Designing a nanobody against Hirsutella EthD

The target, the ethyl tert-butyl ether degradation protein EthD from Hirsutella: MPAIVMITYARSPDLQFNHSHYYSTHMPLCNQKWAKYGFQSWDVVEMTEDSPYALMCVMRWTSMEAYQKAMQEEGAEIMADIKNFTNVRPVALKGTVKEQWSAGK

The starting nanobody: QVQLVEYGGGSVQAGGYLRLSCVASGSNFSFSIAGWYRQAPGKERELVASIISEIMIYYADSVKGRFTISRDNAKNTVYLQMNSLKPEDTAVYYCAAFDLDYFFDVYWGQGTQVTVSS

Here is the predicted structure of the unmutated complex.
Amino acid sequence: MPAIVMITYARSPDLQFNHSHYYSTHMPLCNQKWAKYGFQSWDVVEMTEDSPYALMCVMRWTSMEAYQKAMQEEGAEIMADIKNFTNVRPVALKGTVKEQWSAGK
Amino acid sequence: QVQLVEYGGGSVQAGGYLRLSCVASGSNFSFSIAGWYRQAPGKERELVASIISEIMIYYADSVKGRFTISRDNAKNTVYLQMNSLKPEDTAVYYCAAFDLDYFFDVYWGQGTQVTVSS
Repeated sequence: MPAIVMITYARSPDLQFNHSHYYSTHMPLCNQKWAKYGFQSWDVVEMTEDSPYALMCVMRWTSMEAYQKAMQEEGAEIMADIKNFTNVRPVALKGTVKEQWSAGK
Repeated sequence: QVQLVEYGGGSVQAGGYLRLSCVASGSNFSFSIAGWYRQAPGKERELVASIISEIMIYYADSVKGRFTISRDNAKNTVYLQMNSLKPEDTAVYYCAAFDLDYFFDVYWGQGTQVTVSS
């Protein structure tokens, strides 16, 4: 079953976030390291001002096991890069897709 | 305030065995992921074995069938049983731990030397 993993960055007055590093280094590192593990796509979402989160990365995986294996085998280097773009500890919200719908043509 | 300390390194002849231990001090060793990495001189650090919870186990191809990772949550300890050791297994072995839900930095031990003589 497909899995969605949302990496959340909490909003706070002292939040520091280096967008240039995130887009030019961190996300490409994820693409490079996780390409072979069923990593399908991601969206980086700037959250609305009323959200408790400032930013969220929505990742799509072929399965929860694919995500777990990717983290197990290649996750350490990706985790070590987080301090290079933010002072926030991200939290992963994860789930398996049970139902989906898309608008027709 | 989690600290990881490796034990059990040493020198052994090819074909021998060693058992490494990684003992966590601090609050919680039930991290989602624990693993063993190694680094030989002049080489990049490589993942040798890792375990998620008690179910999902990974081994590098070079150690499959010879090495076994396990964990004992009551003792806050992760083990690496190394059998049929080869000179190519000579390296500094490091324990590492991190979590799937809370993206702290990766916690690393200081390393323990394993030397396998022919």

The site combines a helical stretch of the target, from Glu65 to Ile82, with a loop and strand running from Arg89 to Lys94. The binder's CDR2 lies against the helical stretch, while CDR3 reaches both parts. Residues are numbered sequentially along each chain, without an antibody numbering scheme. All structures and binding effects described here, however plausible, are computed rather than measured. Each round makes substitutions in the baseline, the best binder so far.

Round 1. I51T/I57E/Y58M alters CDR2, where Ile51 and Ile57 graze target Gln72 and Tyr58 packs against target Gln72 and Glu73. With these substitutions, the binder's predicted hold on the target loosens greatly. No reliable pose emerges. Adding a negative charge near target Glu73 may be unfavorable, but the three effects cannot be separated.

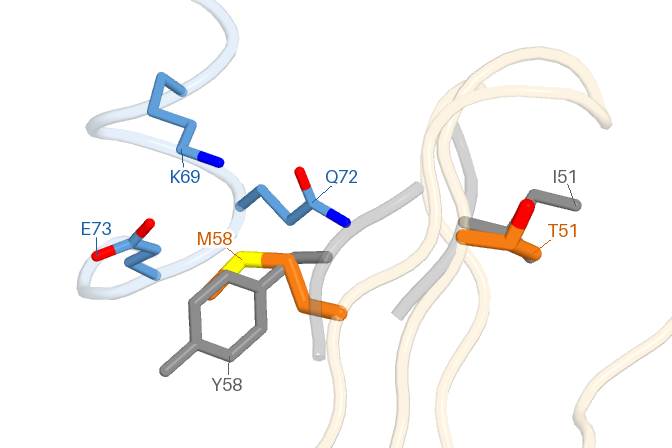
Y58M and I51T near target Lys69, Gln72 and Glu73, with old side chains gray, new ones orange and target residues blue. Throughout, dashed lines are the polar contacts of just the one model drawn; the discussion ignores those that don't recur across predictions.

Round 2. Y58K/F103W changes Tyr58, beside target Gln72 and Glu73, and CDR3's Phe103, which nestles among target Ile7, Met71, Met79, Ile82, Pro90 and Ala92. The variant is predicted to bind far more tightly and becomes the baseline. Lys58 keeps the old packing and adds a salt bridge to target Glu73. Trp103 retains its predecessor's contacts, including a backbone hydrogen bond to target Pro90, while also reaching Trp34 and hydrogen bonding to Tyr67. Binder Leu100 now engages target Tyr67 and Gln68 too. Charge pairing and a better-filled hydrophobic pocket may both contribute.

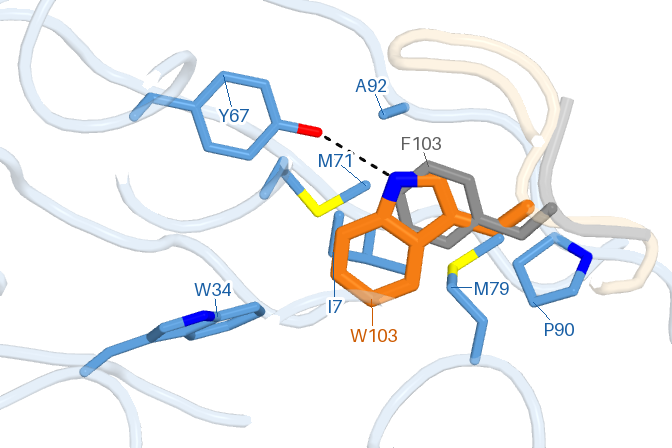
F103W among target Ile7, Trp34, Tyr67, Met71, Met79, Pro90 and Ala92.

Round 3. I52R/F104I replaces Ile52, which rests on target Gln68 and Gln72, and Phe104, which rests on target Arg89. For binding, the pair is predicted to be strongly detrimental. Arg52 forms a salt bridge with target Glu65, and Ile104 meets target Met79, Pro90 and Ala92, but binder Met56 and Lys58 lose packing. Ile104 now occupies ground associated with Trp103, suggesting a costly rearrangement of CDR3.

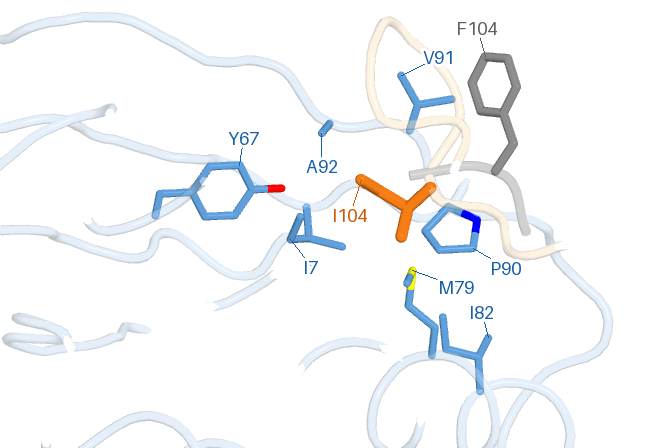
F104I near target Met79, Pro90 and Ala92, with the old binder superposed on the new pose.

Round 4. I57L/D101Q/F104W changes Ile57, at the margin of target Gln72; Asp101, which has a backbone hydrogen bond to target Ala92 and a salt bridge to Lys94; and Phe104, on target Arg89. The modelled hold loosens sharply. Leu57 and Trp104 touch what their predecessors did. Neutral Gln101 keeps the backbone bond but gives up the salt bridge, a likely cost.

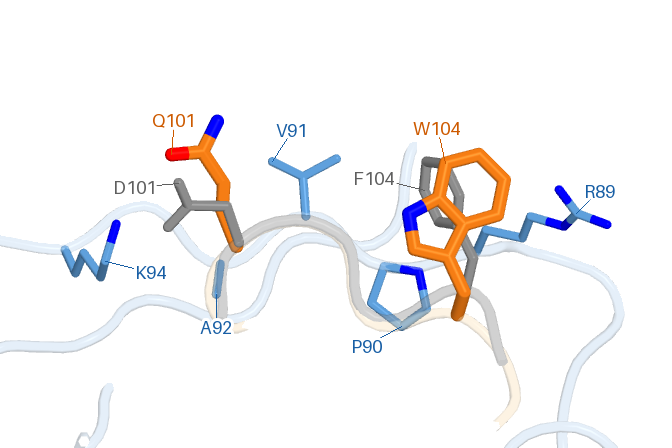
D101Q and F104W beside target Arg89, Ala92 and Lys94.

Round 5. D101Q/F104W tests the two CDR3 substitutions alone, where Asp101 meets target Ala92 and Lys94 and Phe104 meets target Arg89. This variant is expected to bind much less tightly than the baseline. The salt bridge again disappears, and the larger ring finds no new partner. The previous loss therefore does not require I57L.

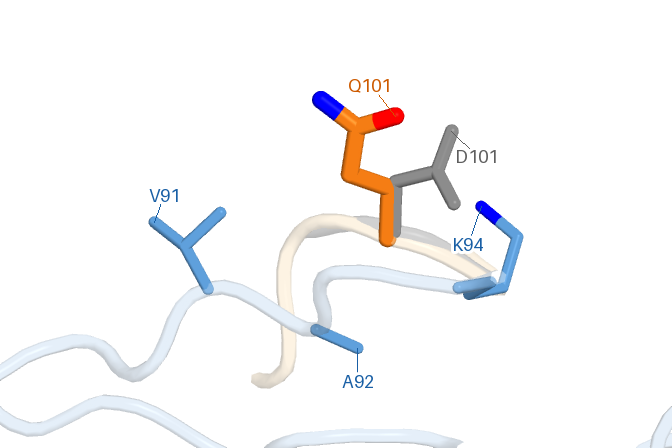
D101Q beside target Val91, Ala92 and Lys94.

Round 6. S50P/F104E/V106T alters Ser50, hydrogen bonded to target Gln72; Phe104, on target Arg89; and Val106, on target Ala76 and Met79. The computed effect on binding is severely detrimental, and the binder cannot be placed with confidence. Proline lacks serine's hydrogen bond donors, and the other substitutions make nonpolar contacts polar; any could be responsible.

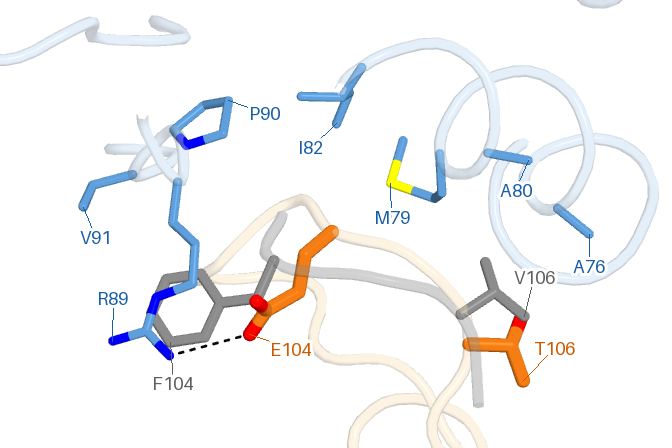
F104E and V106T near target Ala76, Met79 and Arg89.

Round 7. Y102W/F104M replaces Tyr102 and Phe104, which lie on target Val91 and Arg89 respectively. The predicted grip slackens considerably. Yet Trp102 still touches target Val91, Met104 adds target Ile82, Lys83 and Asn87, and binder Asp105 gains a salt bridge to target Arg89. These contacts do not explain the loss.

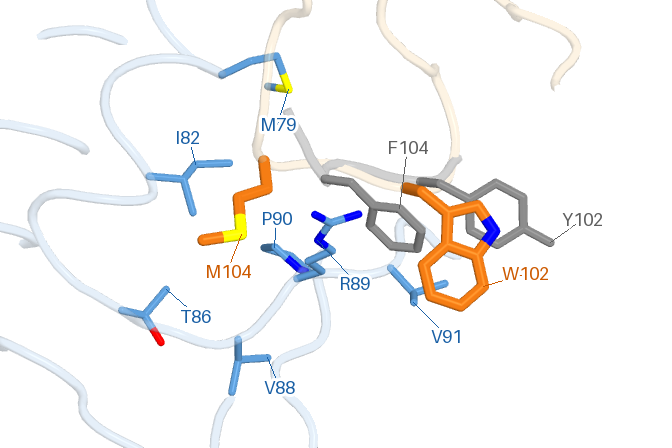
F104M and Y102W near target Ile82, Arg89 and Val91.

Round 8. S50Y/L100I/Y107P changes Ser50, bonded to target Gln72; Leu100, which packs on target Tyr67, Gln68 and Met71; and Tyr107, which brushes target Arg89. The modelled complex is far weaker than the baseline's and has no dependable pose. Tyrosine may crowd a position suited to serine, while isoleucine and proline could distort CDR3.

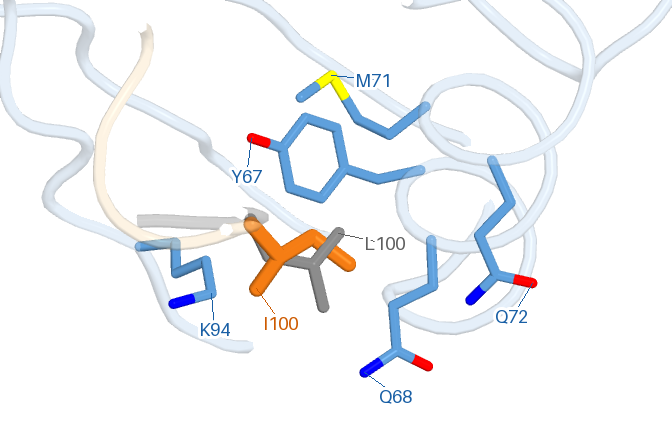
L100I near target Tyr67, Gln68 and Met71.

Round 9. A34M/D101Q/F104W changes Ala34 in CDR1, which has no lasting target contact, along with Asp101, facing target Ala92 and Lys94, and Phe104, facing target Arg89. The combination is predicted to benefit binding, and all three substitutions enter the baseline. Gln101 and Trp104 make the same contacts as in round 5, so the reversal traces to A34M, the only difference. Met34 has no steady target contact either. It may fill space within the nanobody and support the binding loops, although the interface contacts cannot establish this.

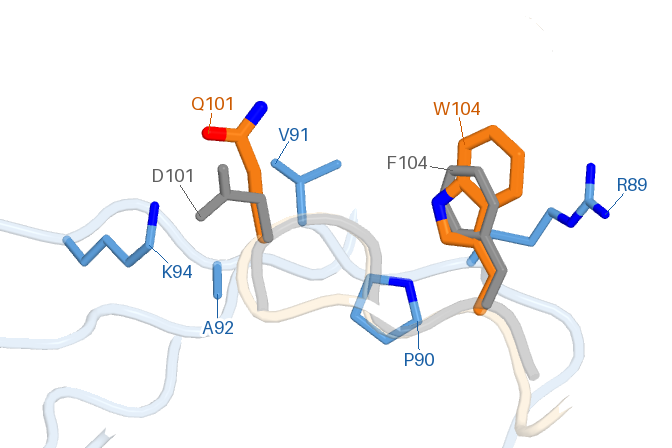
D101Q and F104W alongside target Arg89, Ala92 and Lys94.

Round 10. M56L/W103I/D105W alters Met56, spread over target Glu65, Gln68 and Lys69; Trp103, in the hydrophobic pocket; and Asp105, skimming target Met79 and Ala80. The binder's expected hold loosens. Leu56 keeps only a backbone bond to target Gln72, and Ile103 scarcely meets the target. Trp105 gains target Ile82, Lys83 and Arg89, apparently too little to repay the lost packing.

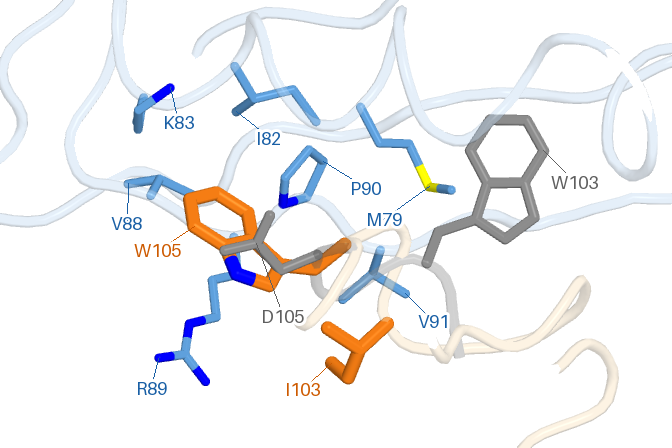
W103I and D105W near target Ile82, Lys83, Arg89 and Pro90, with the old binder superposed on the new pose.

Round 11. F98N/L100V/W104E replaces Phe98, which covers target Met71, Gly75, Ala76 and Met79; Leu100, on target Tyr67, Gln68 and Met71; and Trp104, on target Arg89. The variant is computed to bind far less tightly, with no credible pose. All three side chains shrink and two become polar, probably stripping away nonpolar surface that the site needs.

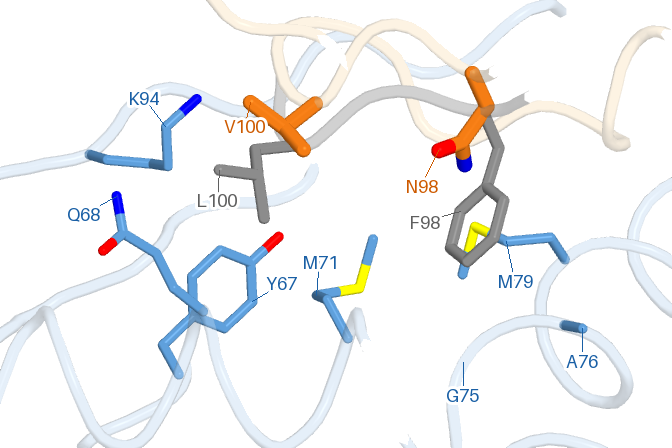
L100V and F98N near target Tyr67, Met71, Gly75, Ala76 and Met79.

Round 12. S50R/L100V/D105P changes Ser50, against target Gln72; Leu100, against target Tyr67, Gln68 and Met71; and Asp105, at the edge of target Met79 and Ala80. The predicted effect is highly detrimental, and the pose is unresolved. Every replacement of Ser50 so far has accompanied such a result, suggesting little room there, though none was made alone.

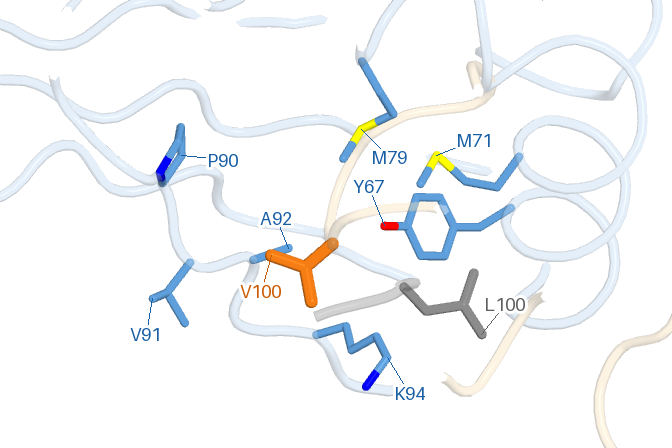
L100V near target Tyr67, Met71 and Lys94, with the variant superposed on the earlier design's pose.

Round 13. F98P/Y102N exchanges Phe98, on the target surface from Met71 to Met79, and Tyr102, on target Val91. The modelled hold weakens drastically, leaving no trustworthy pose. Removing both rings presumably sacrifices packing on the two sides of the site, and proline may also strain the loop.

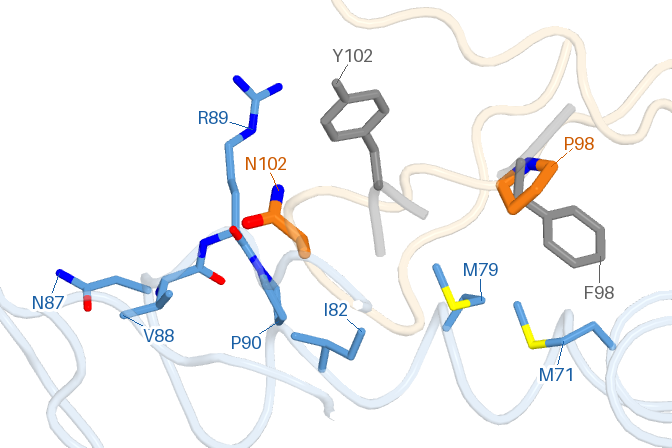
F98P and Y102N near target Met71, Met79 and Pro90, with the variant superposed on the earlier design's pose.

Round 14. I33Q/M56Q/Q101F alters Ile33, on target Met71 and Gln72; Met56, on target Glu65, Gln68 and Lys69; and Gln101, whose backbone pairs with target Ala92. The complex is predicted to be much weaker than the baseline's. Gln33 loses target Met71, Gln56 loses its packing, and the backbone of Phe101 bonds to target Lys94 instead. Binder Phe98 also leaves target Met71, so reduced cover of this methionine may be part of the cost.

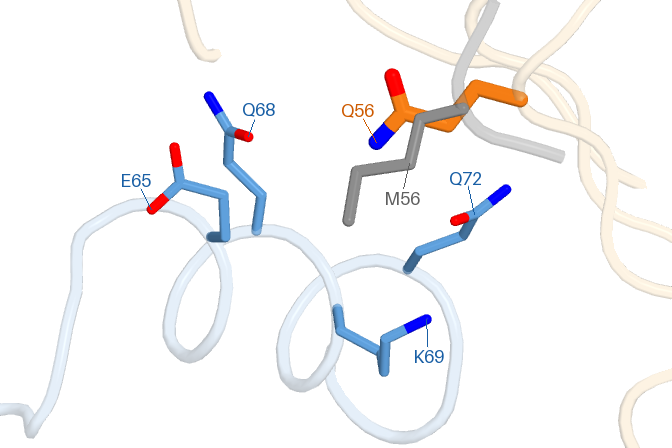
M56Q beside target Glu65, Gln68, Lys69 and Gln72.

Round 15. D99R/W103S replaces Asp99, which only grazes target Met71 and Met79, and the pocket-filling Trp103. For binding, the pair is computed to be very detrimental. The pose shifts, Ser103 makes almost no contact, and Arg99 lies near the like-charged target Arg89. Loss of the pocket anchor and repulsion probably act together.

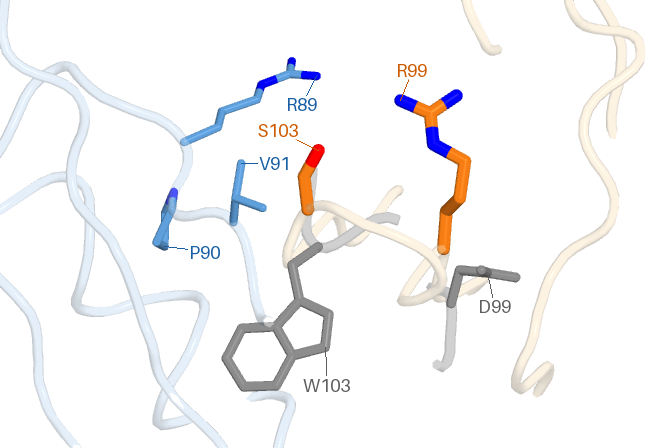
W103S and D99R near target Arg89, Pro90 and Val91, with the old binder superposed on the new pose.

Round 16. L100I/Y107M changes Leu100, on target Tyr67, Gln68 and Met71, and Tyr107, which in this baseline hydrogen bonds to target Arg89. The predicted hold loosens greatly. Ile100 keeps a backbone bond to target Tyr67 and still touches Met71, but trades packing on Tyr67 and Gln68 for Lys94. Met107 makes no stable contact. Both the altered branching and the missing hydroxyl may matter.

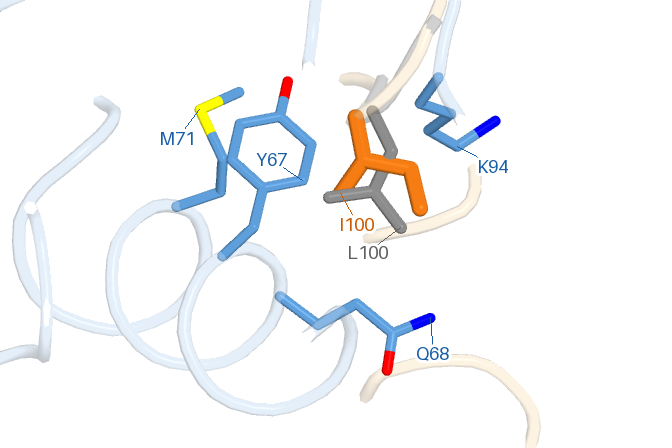
L100I among target Tyr67, Gln68, Met71 and Lys94.

The best design comes from round 9 and carries A34M/Y58K/D101Q/F103W/F104W. It has a confidently modelled interface and is predicted to bind far better than the starting nanobody.

Its sequence: QVQLVEYGGGSVQAGGYLRLSCVASGSNFSFSIMGWYRQAPGKERELVASIISEIMIKYADSVKGRFTISRDNAKNTVYLQMNSLKPEDTAVYYCAAFDLQYWWDVYWGQGTQVTVSS

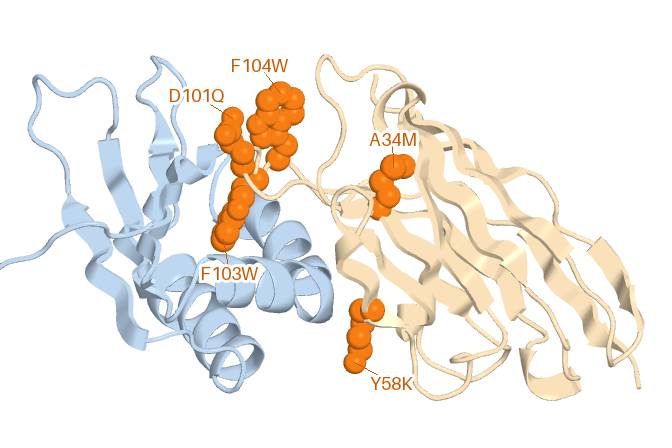
The final complex, with the target pale blue, the binder pale orange and side chains that differ from the start as orange spheres.

The predictions favor a binder with a large aromatic anchor at position 103, preferably tryptophan, filling the pocket lined by target Ile7, Trp34, Met59, Tyr67, Met71, Met79 and Ile82. Around it, binder Ile33, Phe98, Leu100 and Val106 supply nonpolar cover for the helical stretch. Backbone hydrogen bonds from positions 101 and 103 secure target Ala92 and Pro90, while aromatics at 102 and 104 rest on target Val91 and Arg89.

In CDR2, the favored arrangement is a small serine at 50 and isoleucine at 52 beside target Gln72, a long methionine at 56, and lysine at 58 opposite target Glu73. Methionine at binder position 34 appears to help indirectly; without it, D101Q/F104W is predicted to be harmful.

The models discourage small residues at 103, loss of the ring at 98 or 104, bulk or proline at 50, beta-branched residues at 100, and positive charge near target Arg89. Because these changes came in combinations, each caution remains an inference.